Fitting a nanobody to a bacterial phosphoglycerate mutase

The site on this phosphoglycerate mutase from Bacteroidota poses a problem of mixed chemistry. Its helices and loops set leucine and phenylalanine among lysines, acids and amides. A binder has to cover the greasy parts without stripping water from polar groups that get nothing in return.

The target sequence is: MKTIFLLRHAKSDWSNKELLDYNRPLNNRGLKDASFMSKLLKDKLSFIEAVYSSTATRAEQTTHFFAKEFGIKKEDVYWKKEIYDYHYEMQKLIRILLTIENRFQQVLFVGHNPGISEMAFYLCGEPCITMPTCCILKIELQINHWEEISANCGNYIFQEYPKKYKNK

The starting design, a 120-residue nanobody, is: QVQLQESGGGLVQPGGSLRLSCAASGSISSLIAMGWYRQDPGKGRELVALIIVGDYKSYAGSVKGRFTISRDNAKNTVYLEMSSLKPEDTAVYYCNALDGSDFDNDPGFWGQGTQVTVSS

Predicted complex (target, then binder):
Amino acid sequence: MKTIFLLRHAKSDWSNKELLDYNRPLNNRGLKDASFMSKLLKDKLSFIEAVYSSTATRAEQTTHFFAKEFGIKKEDVYWKKEIYDYHYEMQKLIRILLTIENRFQQVLFVGHNPGISEMAFYLCGEPCITMPTCCILKIELQINHWEEISANCGNYIFQEYPKKYKNK
Amino acid sequence: QVQLQESGGGLVQPGGSLRLSCAASGSISSLIAMGWYRQDPGKGRELVALIIVGDYKSYAGSVKGRFTISRDNAKNTVYLEMSSLKPEDTAVYYCNALDGSDFDNDPGFWGQGTQVTVSS
């Protein structure tokens, strides 16, 4: 069995409209949410062996909080610009999952909407969610090798997101 | 409450170097990030460099390879080493610190700024 945690990057900073979107960083709320959500995921006793992450600035910043919290070695963080480039092309995102090393049982995947939400639906058939920023979805995949990924090969286990825990 | 003291700004010729310092004091145990922003007259602040928990560093594309952020934990001080300075780097540079324990303080804490001017 393989487990994937799908993470949408945290909240972006839109105050500088002159930036290329690829370079758009997290805003301060996004930084706080990433810190909080990484600790929340760690407290659930989740085990993470590797990260596959978009190289967009906001995703990179989000990933660093999780990699630190789980003690993930730099060589086990796989930076993939393709995750940014293909965020409207879910089928190409799935091809990235097929390349995950089989020595990893539990992997974090950090990406962008709509692609990451469409990928969640492809894997587990749970159509009711558009992933909010910094949302974590746990999916247990009924496969022994990452190359075996196919439609509906997984079971949705839980989702967590910052709004669930904020005082209103 | 967090107080930030910036220093190291000044006038420098193109191609030159400067080192900015930002010393943090007060209730600093729950800070999750510190960084440098810069502001041109009439524009919003632009993130220049950020250092977050675990000493992970993030840079604006325009400064990658020329600027380096670092932290001295014993002094609670963050540095910005700026090299190969260009006239477009001319700005007021602000230090920012962010407290992870306060969900309602999105702006965080700001220094008063230090002027960097790059001209011949």

Numbering runs sequentially along each chain and follows no antibody scheme. All structures and effects described here come from computation, not experiment. Each variant carries replacements in the binder and is compared with the template, the best design up to that point.

1. Problem: How does V53I affect recognition of the target? Solution: Predicted recognition looks essentially the same. Valine at this CDR2 position rests against the target's Phe65, and isoleucine does likewise. The extra carbon finds no new partner, and the template keeps valine.

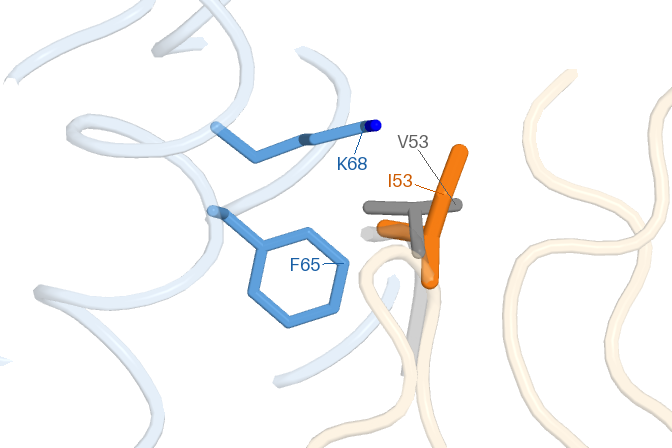
V53I, with the old side chain in gray, the new one in orange, and the target's Phe65 and Lys68 in blue. In every panel, a dashed line is a polar contact in that particular model; a bond that most other predictions lack is treated as absent in the text.

2. Problem: How is binding affected by D106P? Solution: In the model, it isn't, really. In CDR3, Asp106 forms a salt bridge with the target's Lys32, makes a backbone hydrogen bond to Asn28 and leans on Arg29. Proline retains only the Arg29 contact. Elsewhere, the binder's Arg45 gains a backbone hydrogen bond to the target's Ser15, while its Ile52 leaves the target's His64. The salt bridge seems dispensable here, but the replacement is not adopted.

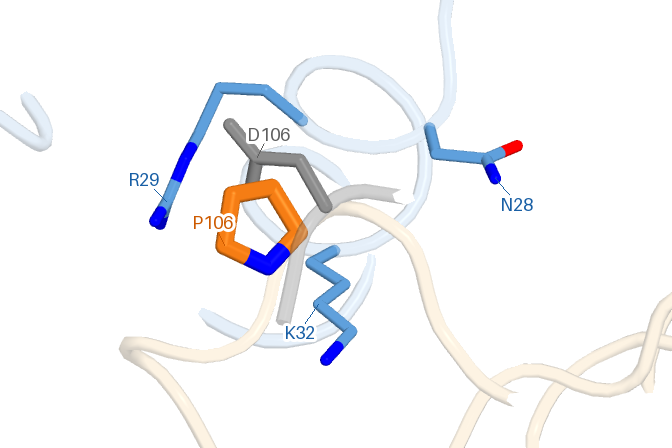
D106P beside the target's Asn28, Arg29 and Lys32.

3. Problem: How would you characterise the effect of I52Y+S58T? Solution: Unfavourable: predicted binding suffers greatly. In the template's CDR2, Ile52 sits against the target's His64 and Phe65, and Ser58 hydrogen-bonds to Gln61. The variant cannot be placed on the target with confidence. A tyrosine ring may be too bulky at 52, though the threonine could share the blame.

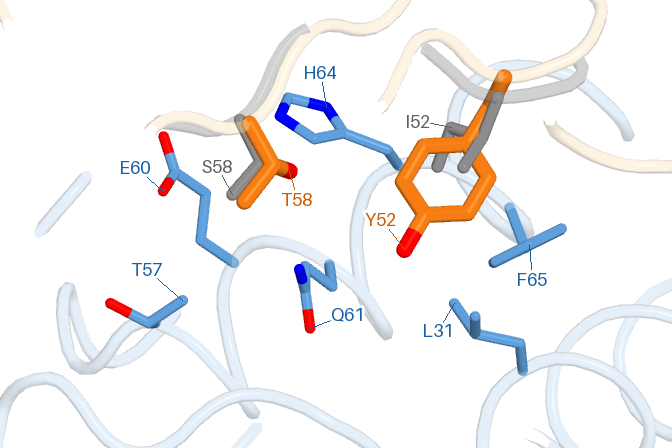
I52Y+S58T laid onto the earlier design's pose, near the target's Gln61, His64 and Phe65.

4. Problem: Does I32T make a better or a worse binder? Solution: A much worse one, by prediction. The binder's Ile32, in CDR1, lies against the target's Lys32 and Ser35, and with threonine no reliable pose emerges. Threonine is also branched, but smaller and polar, so this lone replacement suggests that the spot needs a well-fitting hydrocarbon side chain.

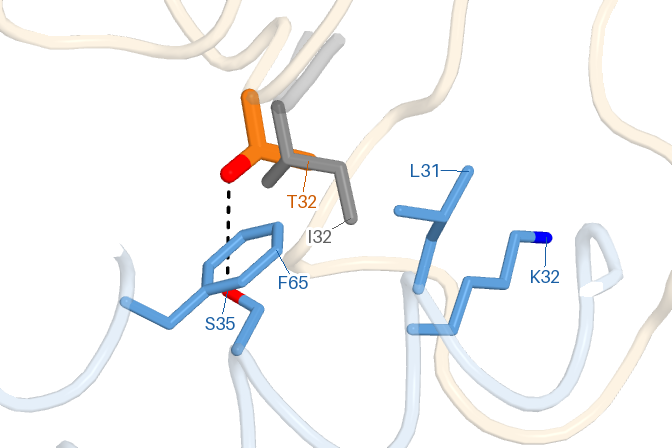
I32T among the target's Leu31, Lys32, Ser35 and Phe65.

5. Problem: Does Y56L leave binding intact? Solution: Yes, and it improves predicted binding. Tyr56 in CDR2 touches the target's His64, whereas leucine reaches both His64 and Gln61. The compact side chain probably fits this helix face better than the ring does, even though the binder's Ile52 gives up its own His64 contact. This variant becomes the template.

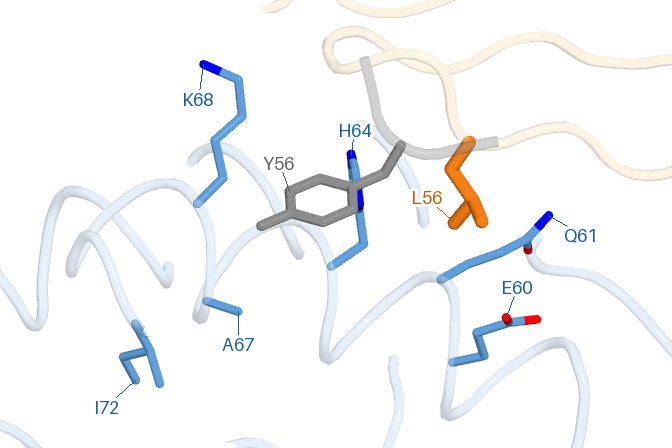
Y56L near the target's Glu60, Gln61 and His64.

6. Problem: Is L56V+L98P+F103Y+D104R bad news for binding? Solution: Yes, the prediction is very bad news. In the template, Leu56 covers the target's Gln61 and His64. In CDR3, Leu98 meets the target's Asn28 and Leu31, Phe103 meets Phe36, and Asp104 grazes Lys32. The variant has no trustworthy pose. Proline could distort the loop, and arginine brings positive charge toward a lysine-rich surface, but the cause cannot be singled out.

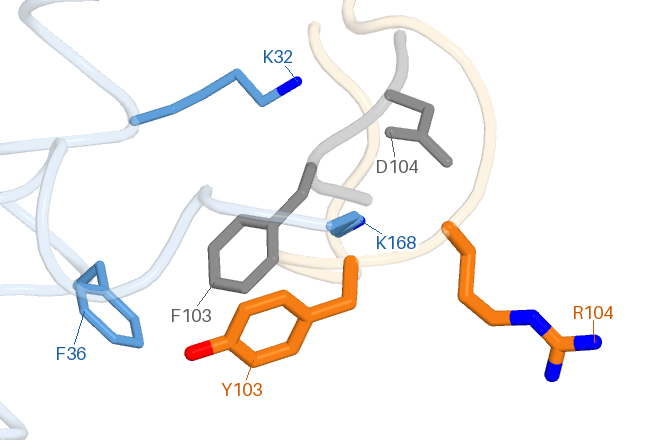
F103Y+D104R laid onto the earlier design's pose, with the target's Lys32, Phe36 and Lys168.

7. Problem: What does V53I+S58Y do to recognition? Solution: Predicted recognition improves. Isoleucine keeps the contacts that Val53 has in this template, a backbone hydrogen bond to the target's His64 and packing against Lys68. Tyr58 trades serine's hydrogen bond to the target's Gln61 for packing against Pro25 and Thr57, and proline is a natural partner for an aromatic ring. Since V53I was neutral on the starting design, the tyrosine is the likelier source of the gain. Both enter the template.

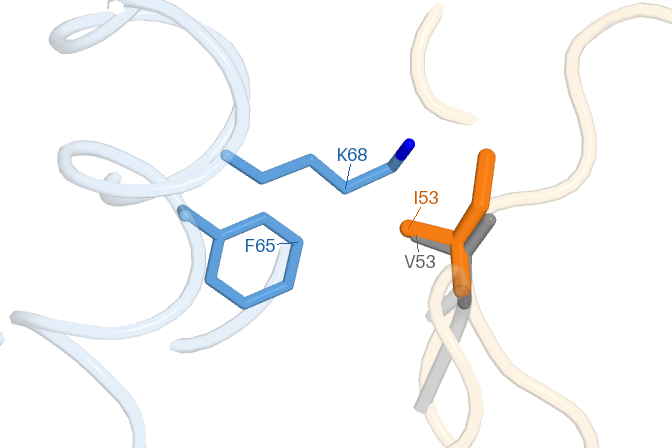
V53I beside the target's Phe65 and Lys68.

8. Problem: How is binding affected by M34V+F103Y+D104Y+P107D? Solution: Positively, according to the model. Tyr103 keeps phenylalanine's contacts with the target's Asp33, Phe36 and Lys166, exchanges Pro162 and Tyr165 for Lys32, and adds a hydrogen bond to Asp33. Where Asp104 only brushed the target, Tyr104 hydrogen-bonds to the backbone of its Tyr165 and lies along Lys166 and Asn167. Asp107 loses proline's backbone hydrogen bond to the target's Asn28, and position 34 in CDR1 has no lasting contact either way. Elsewhere, the binder's Ile32 gains the target's Leu31, and its Asp99 gains a backbone hydrogen bond to the target's Lys32. The tyrosines, able both to pack and to hydrogen-bond, are plausible contributors, though neither is tested alone. All four replacements join the template.

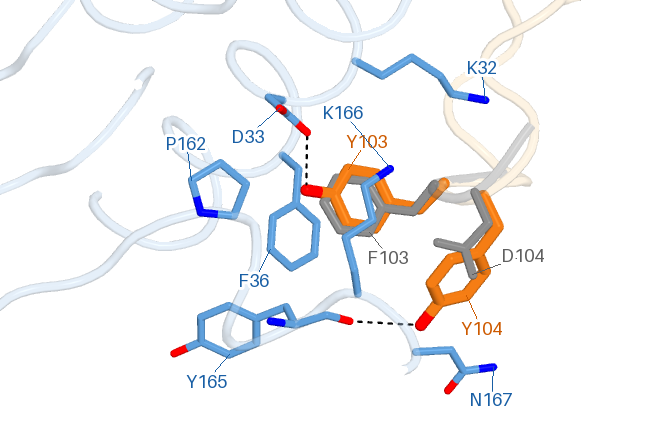
F103Y+D104Y with the target's Asp33, Phe36, Tyr165, Lys166 and Asn167.

9. Problem: How would you describe the effect of L50N+Y104N? Solution: Neutral: computed binding is about the same. Asn50 in CDR2 hardly reaches the target's Leu31, which Leu50 packs against. Asn104 drops tyrosine's contacts with the target's Tyr165 and Lys166, but stays against Asn167 and hydrogen-bonds to its backbone. Apparently neither the leucine nor the ring is essential. The template is unchanged.

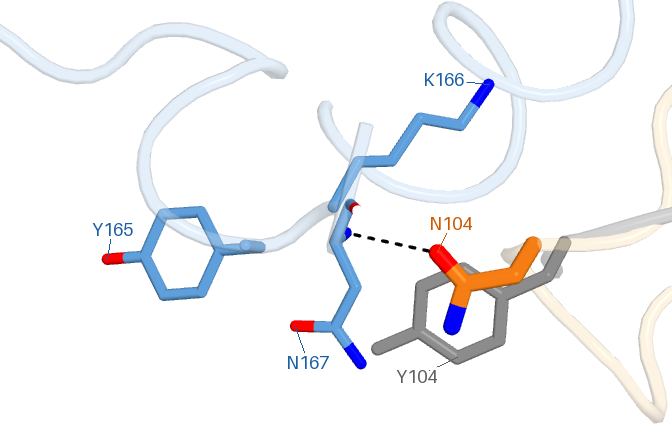
Y104N beside the target's Tyr165, Lys166 and Asn167.

10. Problem: Is the binder better or worse with L50E? Solution: It is predicted to be far worse. Glutamate gives up leucine's packing on the target's Leu31, only skimming that residue and Asn28. The binder also loses the hydrogen bond from its Asn96 to the target's Asn28, the contact from its Tyr103 to Lys32, and the salt bridge its Asp106 now makes with Lys166. New contacts from the binder's Ile53 and Asp55 around the target's His64 and Lys68 do not compensate. Because asparagine was tolerated in variant 9, the likely trouble is an unpaired charge beside a hydrophobic patch.

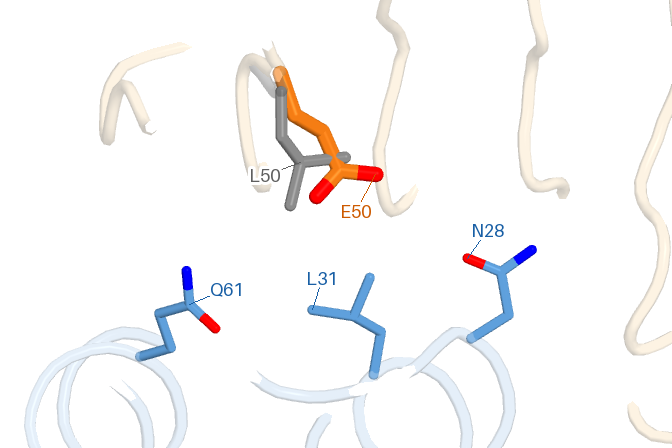
L50E near the target's Asn28, Leu31 and Gln61.

11. Problem: Does binding stay intact with L56I+N96F+L98M+D106S? Solution: No, predicted binding is badly impaired. Ile56 holds the target's His64 but loses Gln61. Phe96 in CDR3 touches the target's Asn28 but cannot reproduce asparagine's hydrogen bond, while Met98 keeps leucine's partners. Ser106 swaps the target's Arg29 and the Lys166 salt bridge for a backbone hydrogen bond to Lys32. The binder's Ile32, Ile52 and Ile53 also lose contacts, although its Tyr58 and Tyr104 gain some. Several small losses may be adding up, and the template stands.

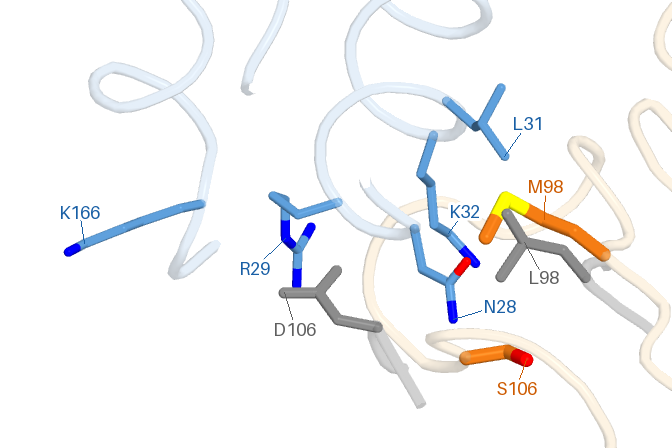
L98M+D106S with the target's Asn28, Arg29, Leu31, Lys32 and Lys166.

12. Problem: Does Y58S+Y104D spell bad news for binding? Solution: Yes, the computed drop is large. Both positions return to their starting residues. Ser58 regains its hydrogen bond to the target's Gln61 but abandons Pro25 and Thr57. Asp104 hydrogen-bonds to the target's Asn167 and loses Tyr165 and Lys166. Since position 104 managed without a ring in variant 9, the loss of Tyr58 is the stronger suspect, though aspartate's charge may matter too.

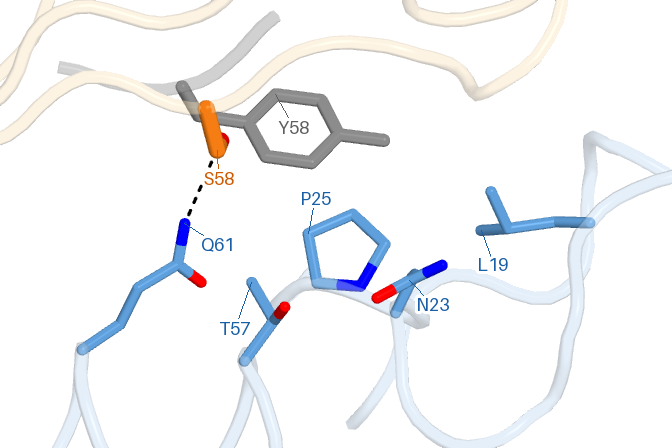
Y58S near the target's Pro25, Thr57 and Gln61.

13. Problem: How well is the target recognised after I52P+Y103W? Solution: Predicted recognition suffers severely. Ile52 now spans the target's Leu31, Gln61 and Phe65, whereas proline reaches only Phe65. Trp103 keeps the target's Phe36 and Lys166 and makes a backbone hydrogen bond to Lys32, but loses tyrosine's bond to Asp33. The binder's Ile53, Leu56 and Asn96 also shed contacts, while its Asp106 gains a salt bridge to the target's Lys32. Proline may reshape CDR2, but either replacement could be responsible.

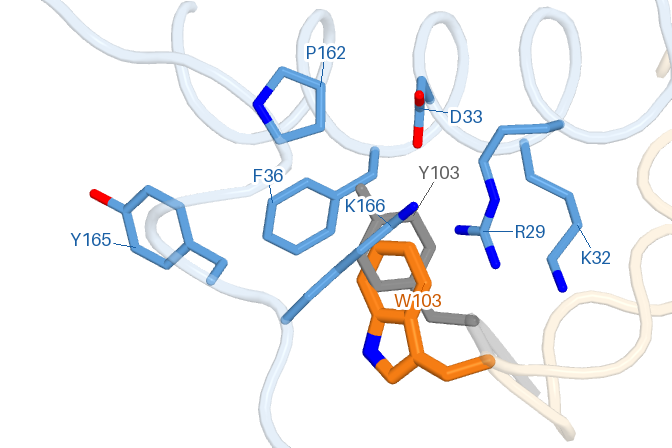
Y103W with the target's Lys32, Asp33, Phe36 and Lys166.

14. Problem: How does binding respond to I52M+L98S? Solution: Very negatively, in the model. Met52 touches the same target residues as isoleucine. Ser98, however, scarcely reaches the target's Asn28 and Lys32 and loses Leu31, all of which leucine covers. New contacts from the binder's Leu47 and Asp107 do not rescue it. A gap left at 98 is the simplest explanation, although methionine's flexibility could also carry a cost.

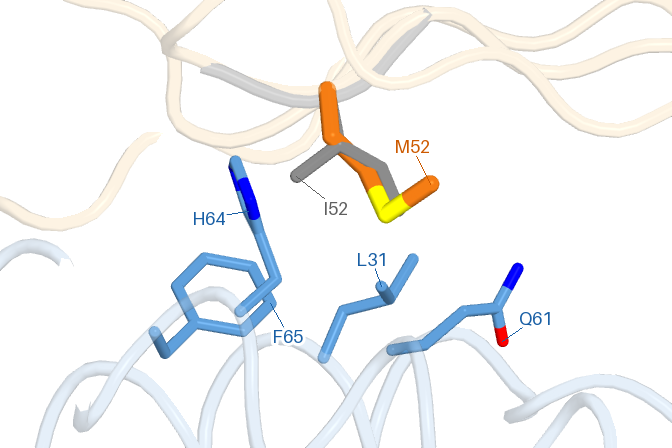
I52M among the target's Leu31, Gln61, His64 and Phe65.

15. Problem: How would you sum up the effect of L50W+I52S+L56H+Y58F? Solution: Strongly unfavourable for predicted binding. These CDR2 positions cover the target from Leu31 and Phe65 through Gln61 and His64 to Pro25 and Thr57. The variant yields no dependable pose, so there are no new contacts to explain the result. Added bulk at 50 and polarity at 52 and 56 may together spoil the fit.

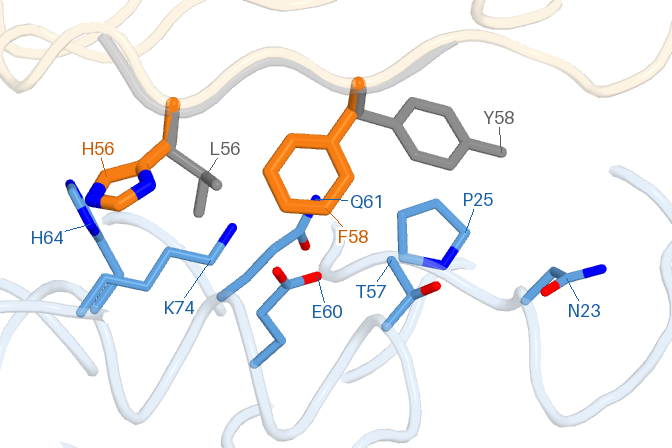
L56H+Y58F laid onto the earlier design's pose, with the target's Pro25, Thr57, Gln61 and His64.

16. Problem: Does I28T+Y58R+Y104F+D106P give a better or a worse binder? Solution: A far worse one is predicted. Position 28 in CDR1 stays clear of the target. Arg58 forms a salt bridge with the target's Glu60 but leaves Pro25 and Thr57. Phe104, lacking a hydroxyl, loses the bond to the target's Tyr165 and makes only glancing contact. Pro106 exchanges the target's Arg29 and the Lys166 salt bridge for a backbone hydrogen bond to Asn28. The binder's Leu50 and Asn96 also lose their contacts, while its Tyr103 gains a backbone bond to the target's Arg29. No single cause is isolated, but the new salt bridge evidently does not cover the losses.

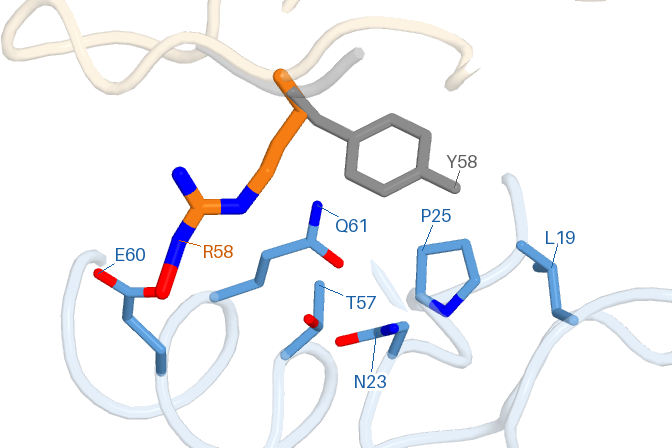
Y58R near the target's Pro25, Thr57 and Glu60.

The best design overall is variant 8, which carries M34V+V53I+Y56L+S58Y+F103Y+D104Y+P107D. Its interface is modelled with confidence, and it is predicted to bind far better than the starting design.

Its sequence is: QVQLQESGGGLVQPGGSLRLSCAASGSISSLIAVGWYRQDPGKGRELVALIIIGDLKYYAGSVKGRFTISRDNAKNTVYLEMSSLKPEDTAVYYCNALDGSDYYNDDGFWGQGTQVTVSS

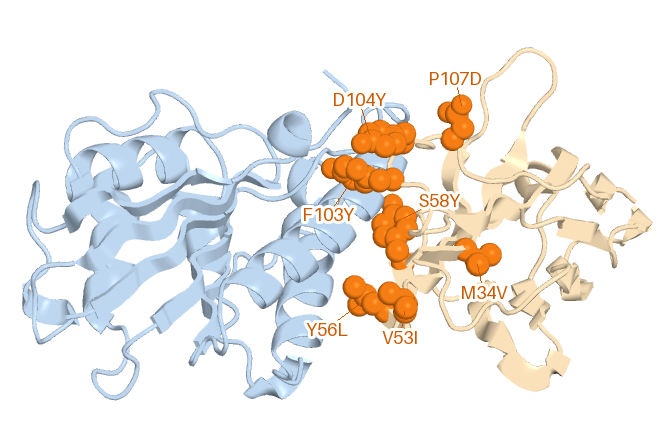
The final complex, with the target in pale blue, the binder in pale orange, and side chains that differ from the start as orange spheres.

What does this target want? The predictions favor an aliphatic centre, with the binder's Ile32, Ile52 and Leu98 gathered around the target's Leu31, and both isoleucines also reaching Phe65. Next to it they favor leucine at binder position 56 against the target's Gln61 and His64, and tyrosine at 58 over Pro25 and Thr57. Position 53 accepts valine or isoleucine, and position 50 accepts leucine or, in the one pairing tried, asparagine.

In CDR3, the favored side chains are neutral and able to hydrogen-bond: Asn96 to the target's Asn28, Tyr103 to Asp33 while packing on Phe36, and tyrosine or asparagine at 104 to the backbone around Lys166. Backbone hydrogen bonds from binder positions 99, 102 and 105 hold the target's Lys32, so the loop's shape is probably worth preserving.

The clearest things to avoid, each predicted from a lone replacement, are threonine at binder position 32 and glutamate at 50. With less certainty, because these were changed only in combination, the predictions also argue against replacing Ile52, shrinking Leu98, or trading the ring at 58 for a hydrogen bond or salt bridge.